How does a small helical protein hold on to a surface where oily side chains lie among charged ones? It has to cover leucines, methionines and phenylalanines without stranding the acids and bases beside them. That was the problem posed by HosA, a transcriptional regulator from Oscillospiraceae.

The target: MPPYRDSDMIHMFGALMRTHDILLNRILNRYGLYKSQPFILELLERYPGITQQELADCLKVSKATIAASLKRMEKVGFVQRAPDPQDTRRNRITITELGRKASHDCRQEVEHLKDVLFSQVTPQDEELLTDLLRRMYESLNRLREEDEDTEGMRPRNHHQNPRWEEGPDM

The starting design, a three-helix minibinder of 63 residues: MKEEIEEMKEAIKEVEDPELKVILSGMLFLVSAIVSRRSGDDDKLFWDVKAFAKKNIYEEAMN

Folding the sequences together gives this model.
Amino acid sequence: MPPYRDSDMIHMFGALMRTHDILLNRILNRYGLYKSQPFILELLERYPGITQQELADCLKVSKATIAASLKRMEKVGFVQRAPDPQDTRRNRITITELGRKASHDCRQEVEHLKDVLFSQVTPQDEELLTDLLRRMYESLNRLREEDEDTEGMRPRNHHQNPRWEEGPDM
Amino acid sequence: MKEEIEEMKEAIKEVEDPELKVILSGMLFLVSAIVSRRSGDDDKLFWDVKAFAKKNIYEEAMN
């Protein structure tokens, strides 16, 4: 282990992230949901009848990964799968009334967890945190722009769609 | 604000200093949680940033 007495912040971010993750997973487990499955329910509410392939593409996960998540949610009654009437080789996915209620109630608990996270943090503290991050980013970005002026080249700027390397956990 | 968070996430991917990457990822997670809480929305950005930050922090700080 490197000595990092001046790196208490790294330990604190680790502890904070782990504690938040534990509490979030407890919420999800009460509703029979795992990882980012609330996203799946939200997408199904927004795009009724989306196909399994379209859902996999939207979330940037494999078809097998989304199929496993959908099977679990179908077993507990949150979603239904039916063949597409215009192409019976494809399944269209819909959220059930039970799924809508679970999604709504789960979201309320997740929002409450965020409220607890910031319960001893004032709005002024929140603004300061956001401003500090922005100021640090701007200082580094200004230096990068100075280097680009001497080189005449923008890093990776010719790509309008940076490749997305991973989606949320499923 | 959401656009700035997406830009910062992409920039943090390029950070090679592991200590700095953890700090920036943790701050970005907190800022994304603030933005999500204030909007009151389903916020795909919050969940995406949480996964991103968790990966970076667990790989460098928790083990």

Every structure and outcome here was computed, so treat them as informed guesses rather than measurements. A script chose the edits, and each variant was compared with the best design so far, which I'll call the reference.

## Variant 1: position 38

My guess was that R38→Y greatly weakened binding. In the binder's second helix, R38 had formed salt bridges with target E126 and E127. With tyrosine, no reliable complex emerged, plausibly because a neutral ring could not replace that charge pairing.

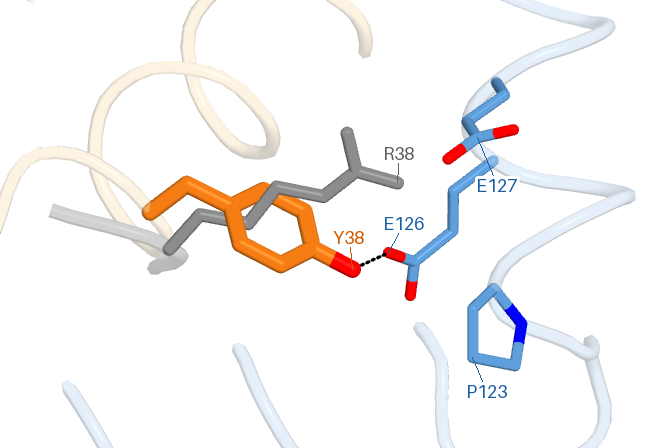
R38→Y near target E126 and E127, with the old side chain gray, the new one orange and target residues blue. In every panel, a dashed line is a polar contact in that particular model; the discussion ignores those that don't recur across predictions.

## Variant 2: positions 37 and 58

R37→V + Y58→E on the target: a probable large impairment, with no dependable pose. Binder R37 had lain against target K114 and F118 while pairing with D115 and E126, and Y58, in the third helix, had covered target M17. Valine lacked the reach and charge, glutamate the ring; either could have mattered.

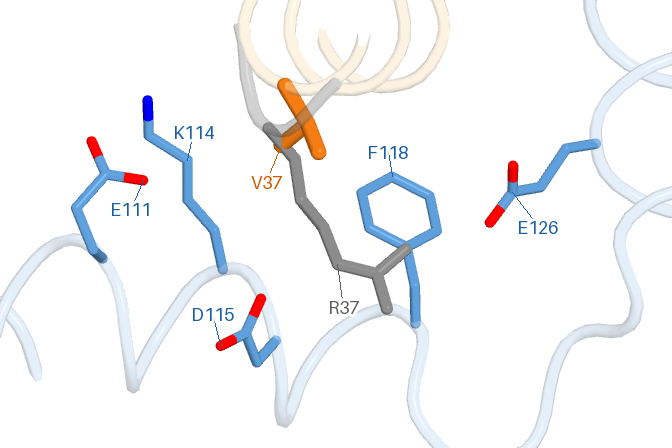
R37→V among target K114, D115, F118 and E126.

## Variant 3: positions 24 and 29

In the L24→E + F29→G variant, the binder's predicted hold was far weaker, and its placement uncertain. Binder F29 had rested on target M17 and H20, while binder L24 only grazed target L133. Removing a ring, loosening the second helix with glycine and placing an acid near leucine were all possible costs.

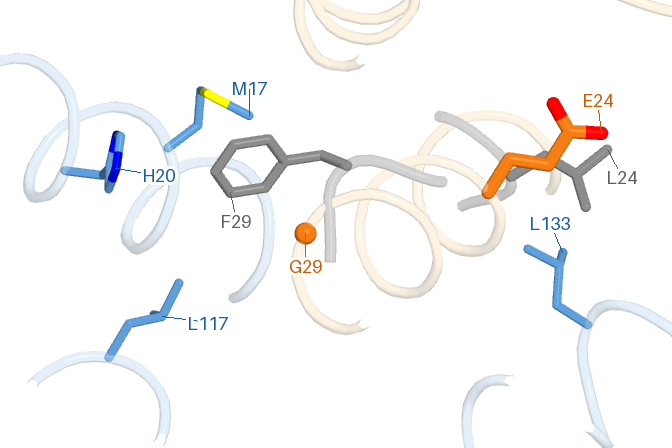
L24→E + F29→G laid onto the earlier pose, near target M17, H20 and L133.

## Variant 4: positions 19, 23, 26 and 47

When the binder took on E19→Y + I23→F + G26→I + W47→M, its expected engagement fell sharply. The original residues had met target I10, M9, F13 and, through W47, the patch of L24, P38 and F39. No convincing pose remained. The bulkier second helix may have crowded the target, though losing tryptophan was equally suspect.

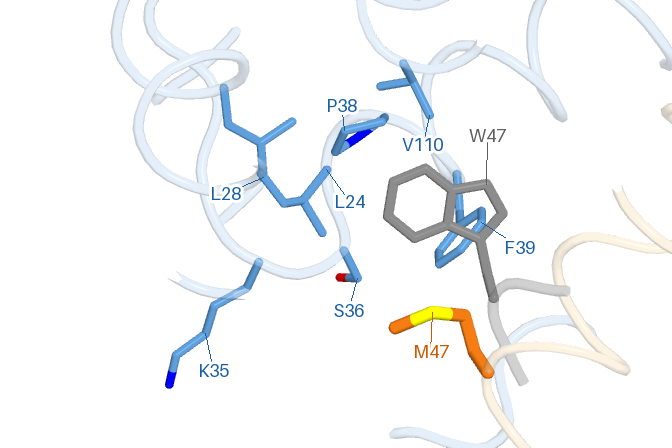
W47→M near target L24, P38 and F39.

## Variant 5: positions 31, 34, 38 and 42

I expected V31→W + I34→Q + R38→P + D42→F to weaken binding. Binder W31 and Q34 hydrogen-bonded to target T130, and F42, in a loop, reached target P38, F39 and V110. But proline gave up the salt bridges at 38, and position 31 left target L129. Those losses, or proline's strain on the helix, perhaps outweighed the gains.

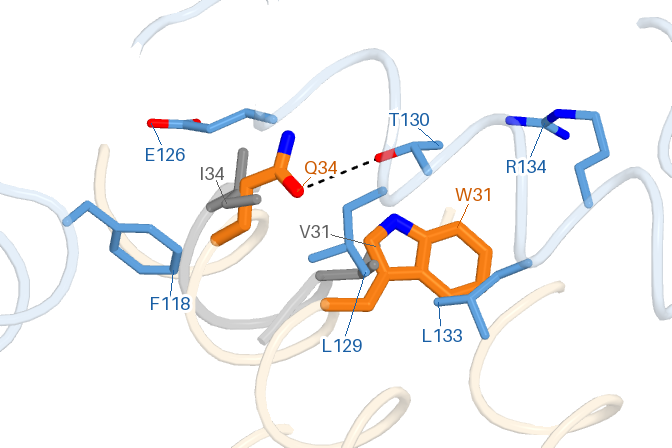
V31→W + I34→Q near target F118, E126, L129, T130 and L133.

## Variant 6: position 50

K50→Y on the target: a probable improvement. In the third helix, lysine had touched target H20 and L24 and formed a salt bridge with D21. Tyrosine kept the packing and the hydrogen bond to H20, added M17, and hydrogen-bonded to D21 instead. A ring with a polar tip seemed well suited to this mixed patch, and the variant became the reference.

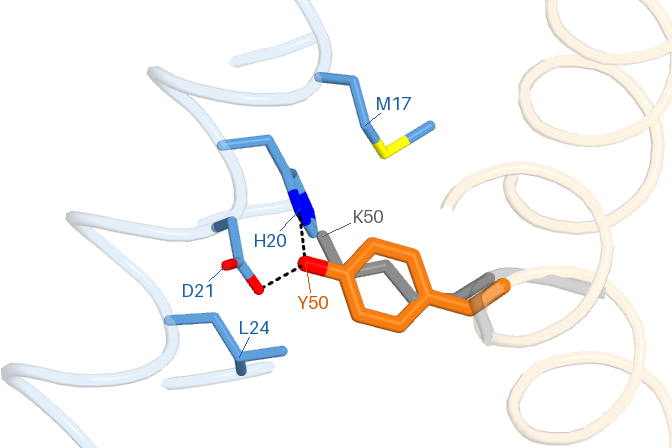
K50→Y among target M17, H20, D21 and L24.

## Variant 7: positions 37 and 52

In the R37→S + F52→Y variant, the modelled hold was weaker. Serine only brushed target E111 and K114, surrendering arginine's packing on F118 and its salt bridges to D115 and E126. Binder position 52 had no lasting target contact either way, so I suspected the arginine.

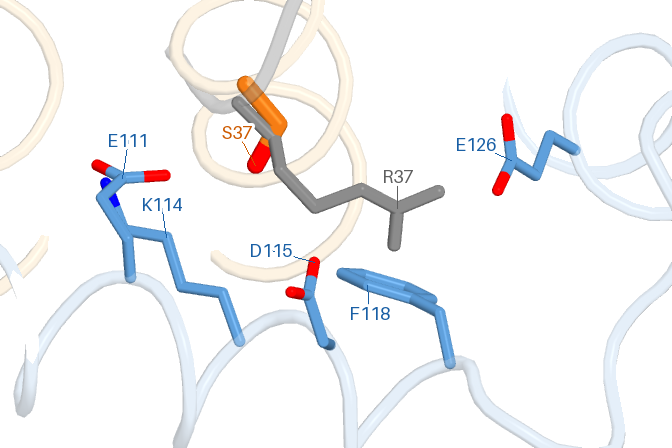
R37→S near target K114, D115, F118 and E126.

## Variant 8: positions 29 and 52

With F29→Y + F52→W, predicted engagement was badly impaired, and no trustworthy pose appeared. Binder F29 had nestled against target M17, H20 and L117, where an added hydroxyl might have been hard to bury. Alternatively, tryptophan at 52, a position without steady target contact, could have disturbed the binder's fold.

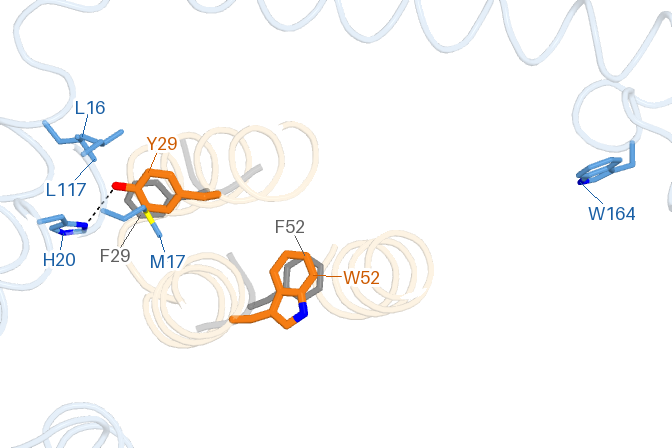
F29→Y + F52→W, with target M17, H20 and L117.

## Variant 9: position 27

My guess was that M27→I greatly weakened binding. From the second helix, methionine had reached target L129, L132, L133 and M136. Isoleucine was just as oily, yet the complex became uncertain. I inferred that this cluster needed a long, flexible chain rather than one branched near the backbone.

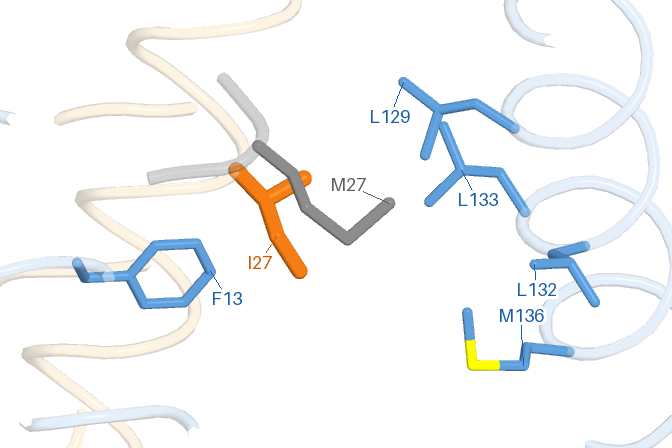
M27→I against target L129, L132, L133 and M136.

## Variant 10: positions 14 and 50

E14→Q + Y50→H on the target: a probable large impairment. Binder position 14, in the first helix, stayed marginal, near target R144. Histidine at 50 kept target L24 but lost the packing on M17 and the hydrogen bonds to H20 and D21. Its shorter reach was the likelier cause, though not isolated.

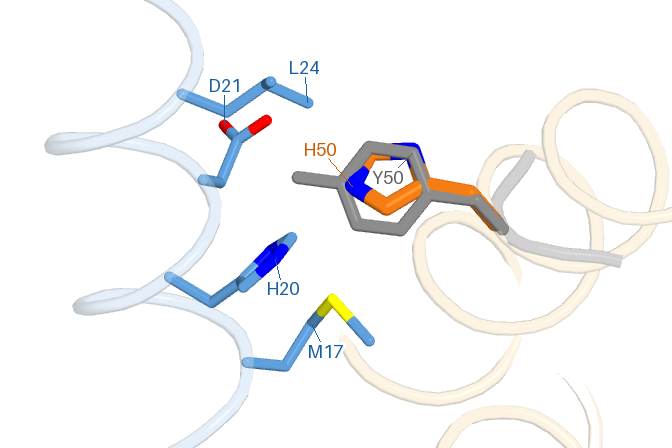
Y50→H near target M17, H20, D21 and L24.

## Variant 11: position 50

In the Y50→D variant, the computed hold was weaker. Aspartate hardly reached target H20 and L24, and put negative charge near D21. Lysine and tyrosine had both been long enough to engage that acid, which suggested that reach mattered. Why this variant suffered less than the previous one was unclear, although binder D42 gained a salt bridge to target K114.

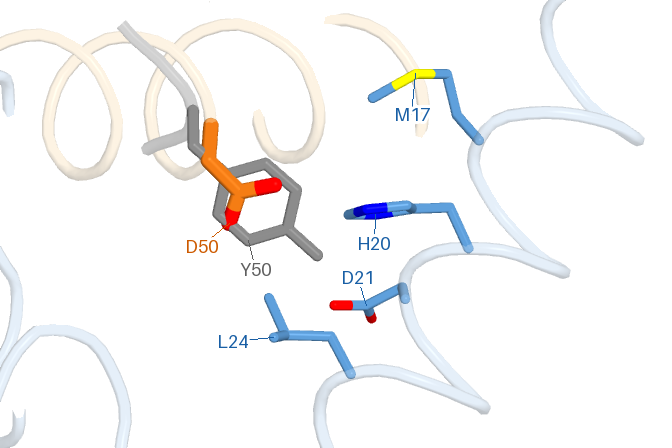
Y50→D beside target H20, D21 and L24.

## Variant 12: positions 4 and 57

Given E4→N + I57→T, the binder's engagement was likely preserved. Asparagine dropped the first helix's salt bridge to target R134, and threonine kept target M17 but left F13, which binder M27 now touched. These outlying contacts appeared dispensable, and the reference stayed.

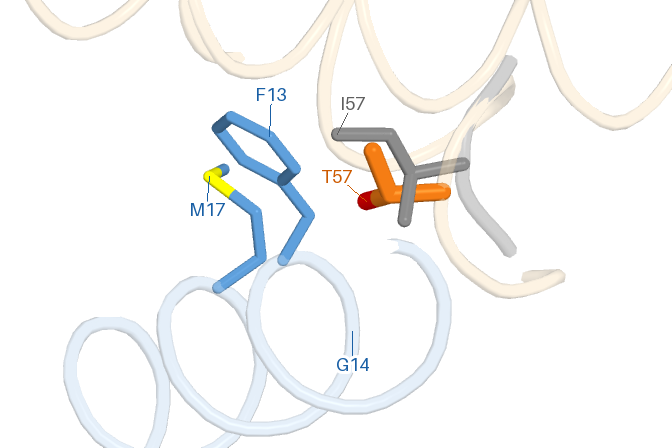
I57→T near target F13 and M17.

## Variant 13: positions 33 and 34

I expected A33→T + I34→S to strengthen binding. Both second-helix positions still touched target F118. Threonine added packing on target K114, while serine turned a packing contact with E126 into a hydrogen bond. Small hydroxyl-bearing residues seemed to suit this border between oily and charged surfaces. Neither could be credited alone, and both entered the reference.

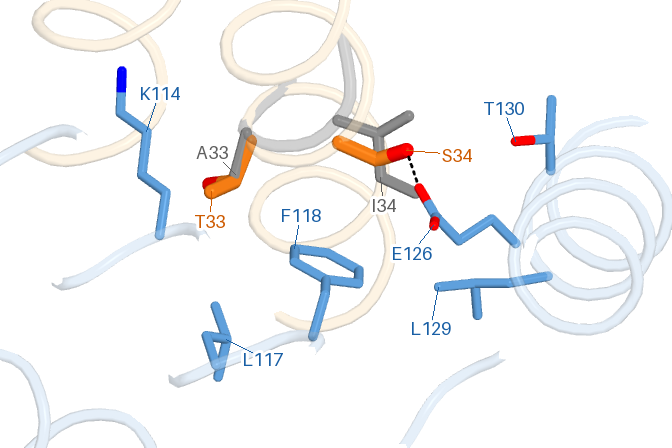
A33→T + I34→S near target K114, F118 and E126.

## Variant 14: positions 19, 22, 37 and 62

E19→M + V22→K + R37→K + M62→Y on the target: a probable large impairment. Binder positions 19 and 22 still touched target I10, and 62 made no steady contact. Methionine removed a like-charge encounter with target D6, but K22 put charge against a hydrophobic residue, and K37 lost target D115 while keeping E126. These modest shifts did not fully explain the drop.

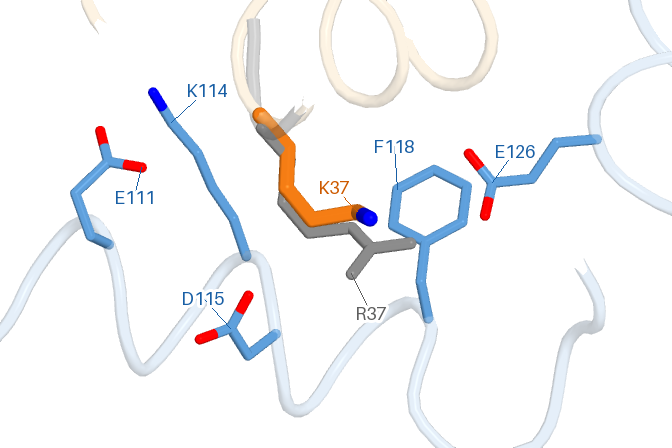
R37→K among target K114, D115, F118 and E126.

## Variant 15: positions 22 and 42

In the V22→I + D42→S variant, the predicted hold was essentially unchanged. Isoleucine sat on target I10 as valine had, and the loop serine merely skimmed target F39, E42 and R46. Little changed chemically at the interface, and neither edit was kept here.

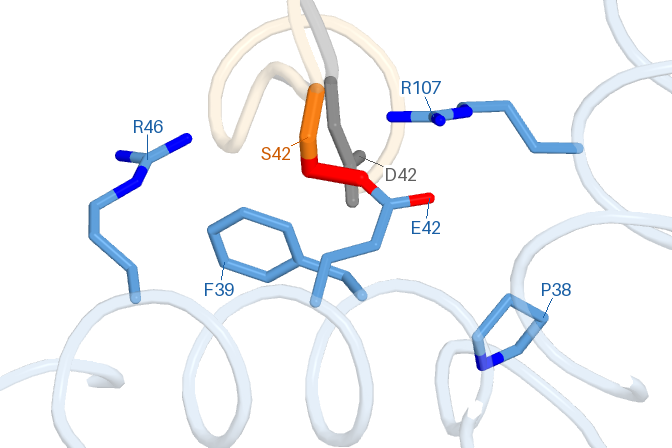
D42→S near target F39, E42 and R46.

## Variant 16: positions 9, 42, 47 and 58

When the binder took on K9→Y + D42→S + W47→L + Y58→L, its expected engagement was enhanced. Leucine at 47 kept only target F39 from tryptophan's broad footprint, but S42 now touched F39 and hydrogen-bonded to target E42. Binder K44 gained target C58, K60 and the L59 backbone. Binder L58 stayed on target M17 and traded D21 for R18, while Y9 made no steady contact.

Perhaps the smaller residue at 47 let the loop settle closer, since serine had achieved little beside tryptophan. That remained an inference, and all four edits were carried forward.

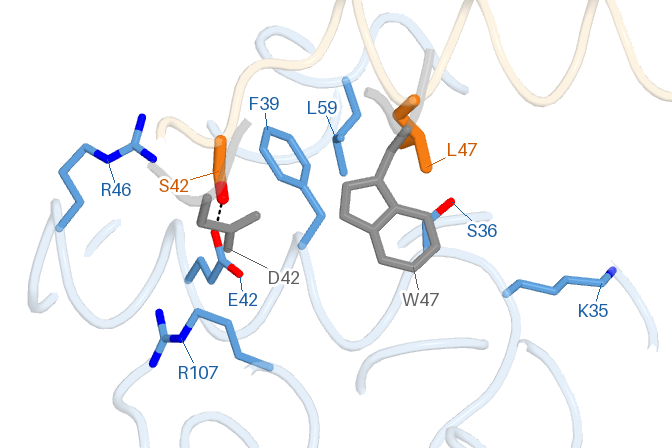
W47→L + D42→S near target F39, E42 and L59.

## Variant 17: positions 1 and 47

My guess was that M1→T + L47→Y weakened binding. The binder's first residue lost a faint touch on target T130 and R134. Tyrosine still met target F39, but binder S42 no longer did, consistent with a ring at 47 obstructing the loop.

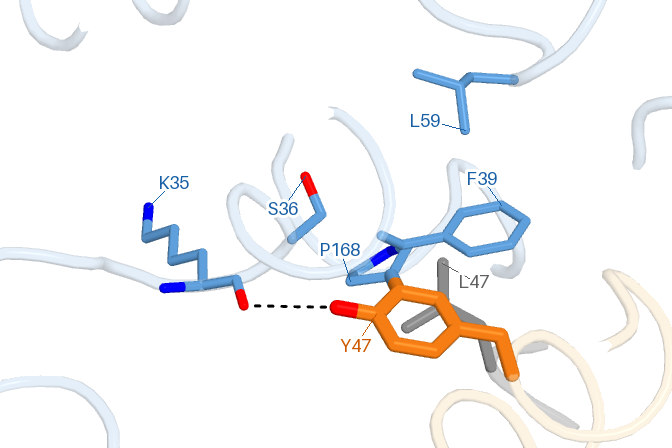
L47→Y near target S36, F39 and L59.

## Variant 18: position 38

R38→K on the target: a probable wash, so the reference stood. Lysine preserved the salt bridge to target E126. Set beside the tyrosine and proline variants, this suggested that positive charge mattered more here than arginine's particular shape.

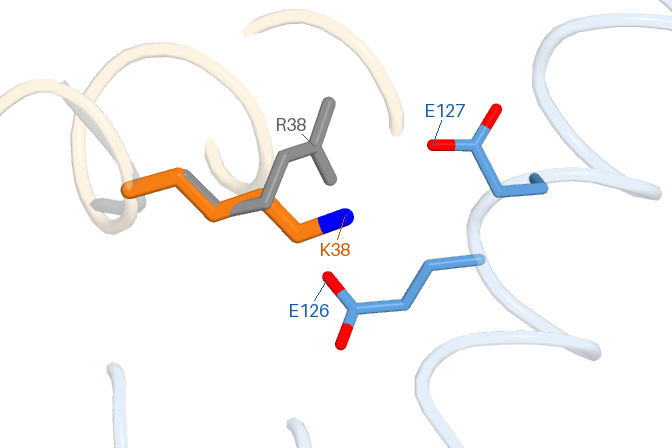
R38→K near target E126 and E127.

## Variant 19: positions 26, 33, 34 and 47

In the G26→I + T33→Y + S34→N + L47→W variant, the modelled hold was far weaker, with no credible pose. Binder G26 had lain close to target F13, T33 and S34 against F118, and L47 on F39. Every edit added bulk, so crowding was plausible, but I could not single one out.

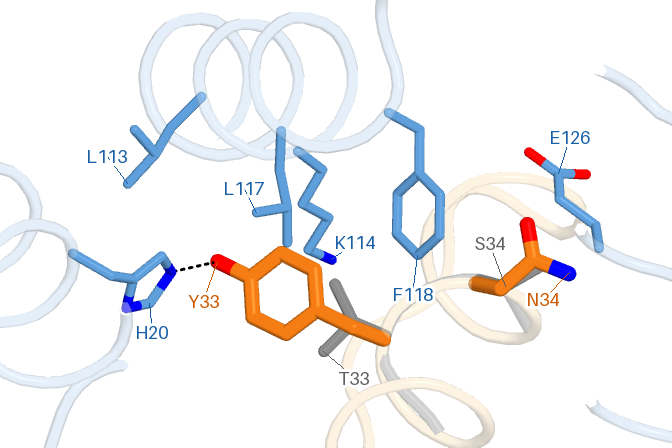
T33→Y + S34→N near target K114, F118 and E126.

## What the target wanted

The best design was variant 16, carrying K9→Y + A33→T + I34→S + D42→S + W47→L + K50→Y + Y58→L. Its predicted binding was far better than the starting design's, with a confidently modelled interface.

The final sequence: MKEEIEEMYEAIKEVEDPELKVILSGMLFLVSTSVSRRSGDSDKLFLDVYAFAKKNILEEAMN

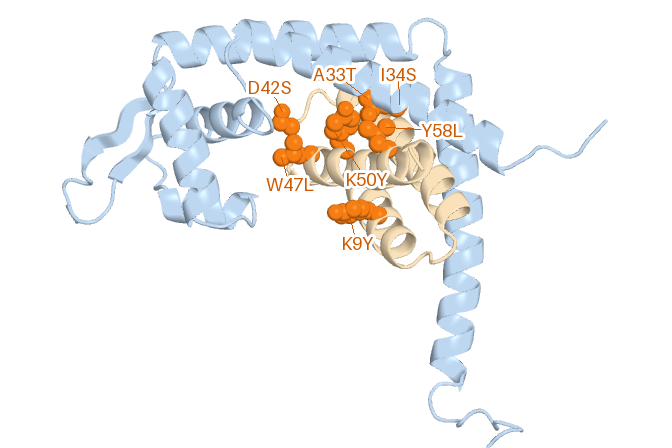
The final complex, target pale blue and binder pale orange, with side chains that differ from the start as orange spheres.

The predictions favored a hydrophobic center on the binder's second helix: flexible M27, with L30 and V31, against the target's L129 to M136 stretch, and F29 on target M17 and H20. Beside it they favored small polar residues at 33 and 34, arginine at 37 for target D115 and E126, and a positive charge at 38.

On the third helix, tyrosine at 50 was the clearest single gain, combining packing with hydrogen bonds to target H20 and D21. Leucines at 47 and 58 and serine at 42 were favored as part of a group, with binder K44 reaching the target's L59 backbone.

The predictions argued against isoleucine at 27, short side chains at 50, and removing the charge at 37 or 38. More tentatively, because those edits came in combinations, they also disfavored replacing F29 or adding bulk at 26.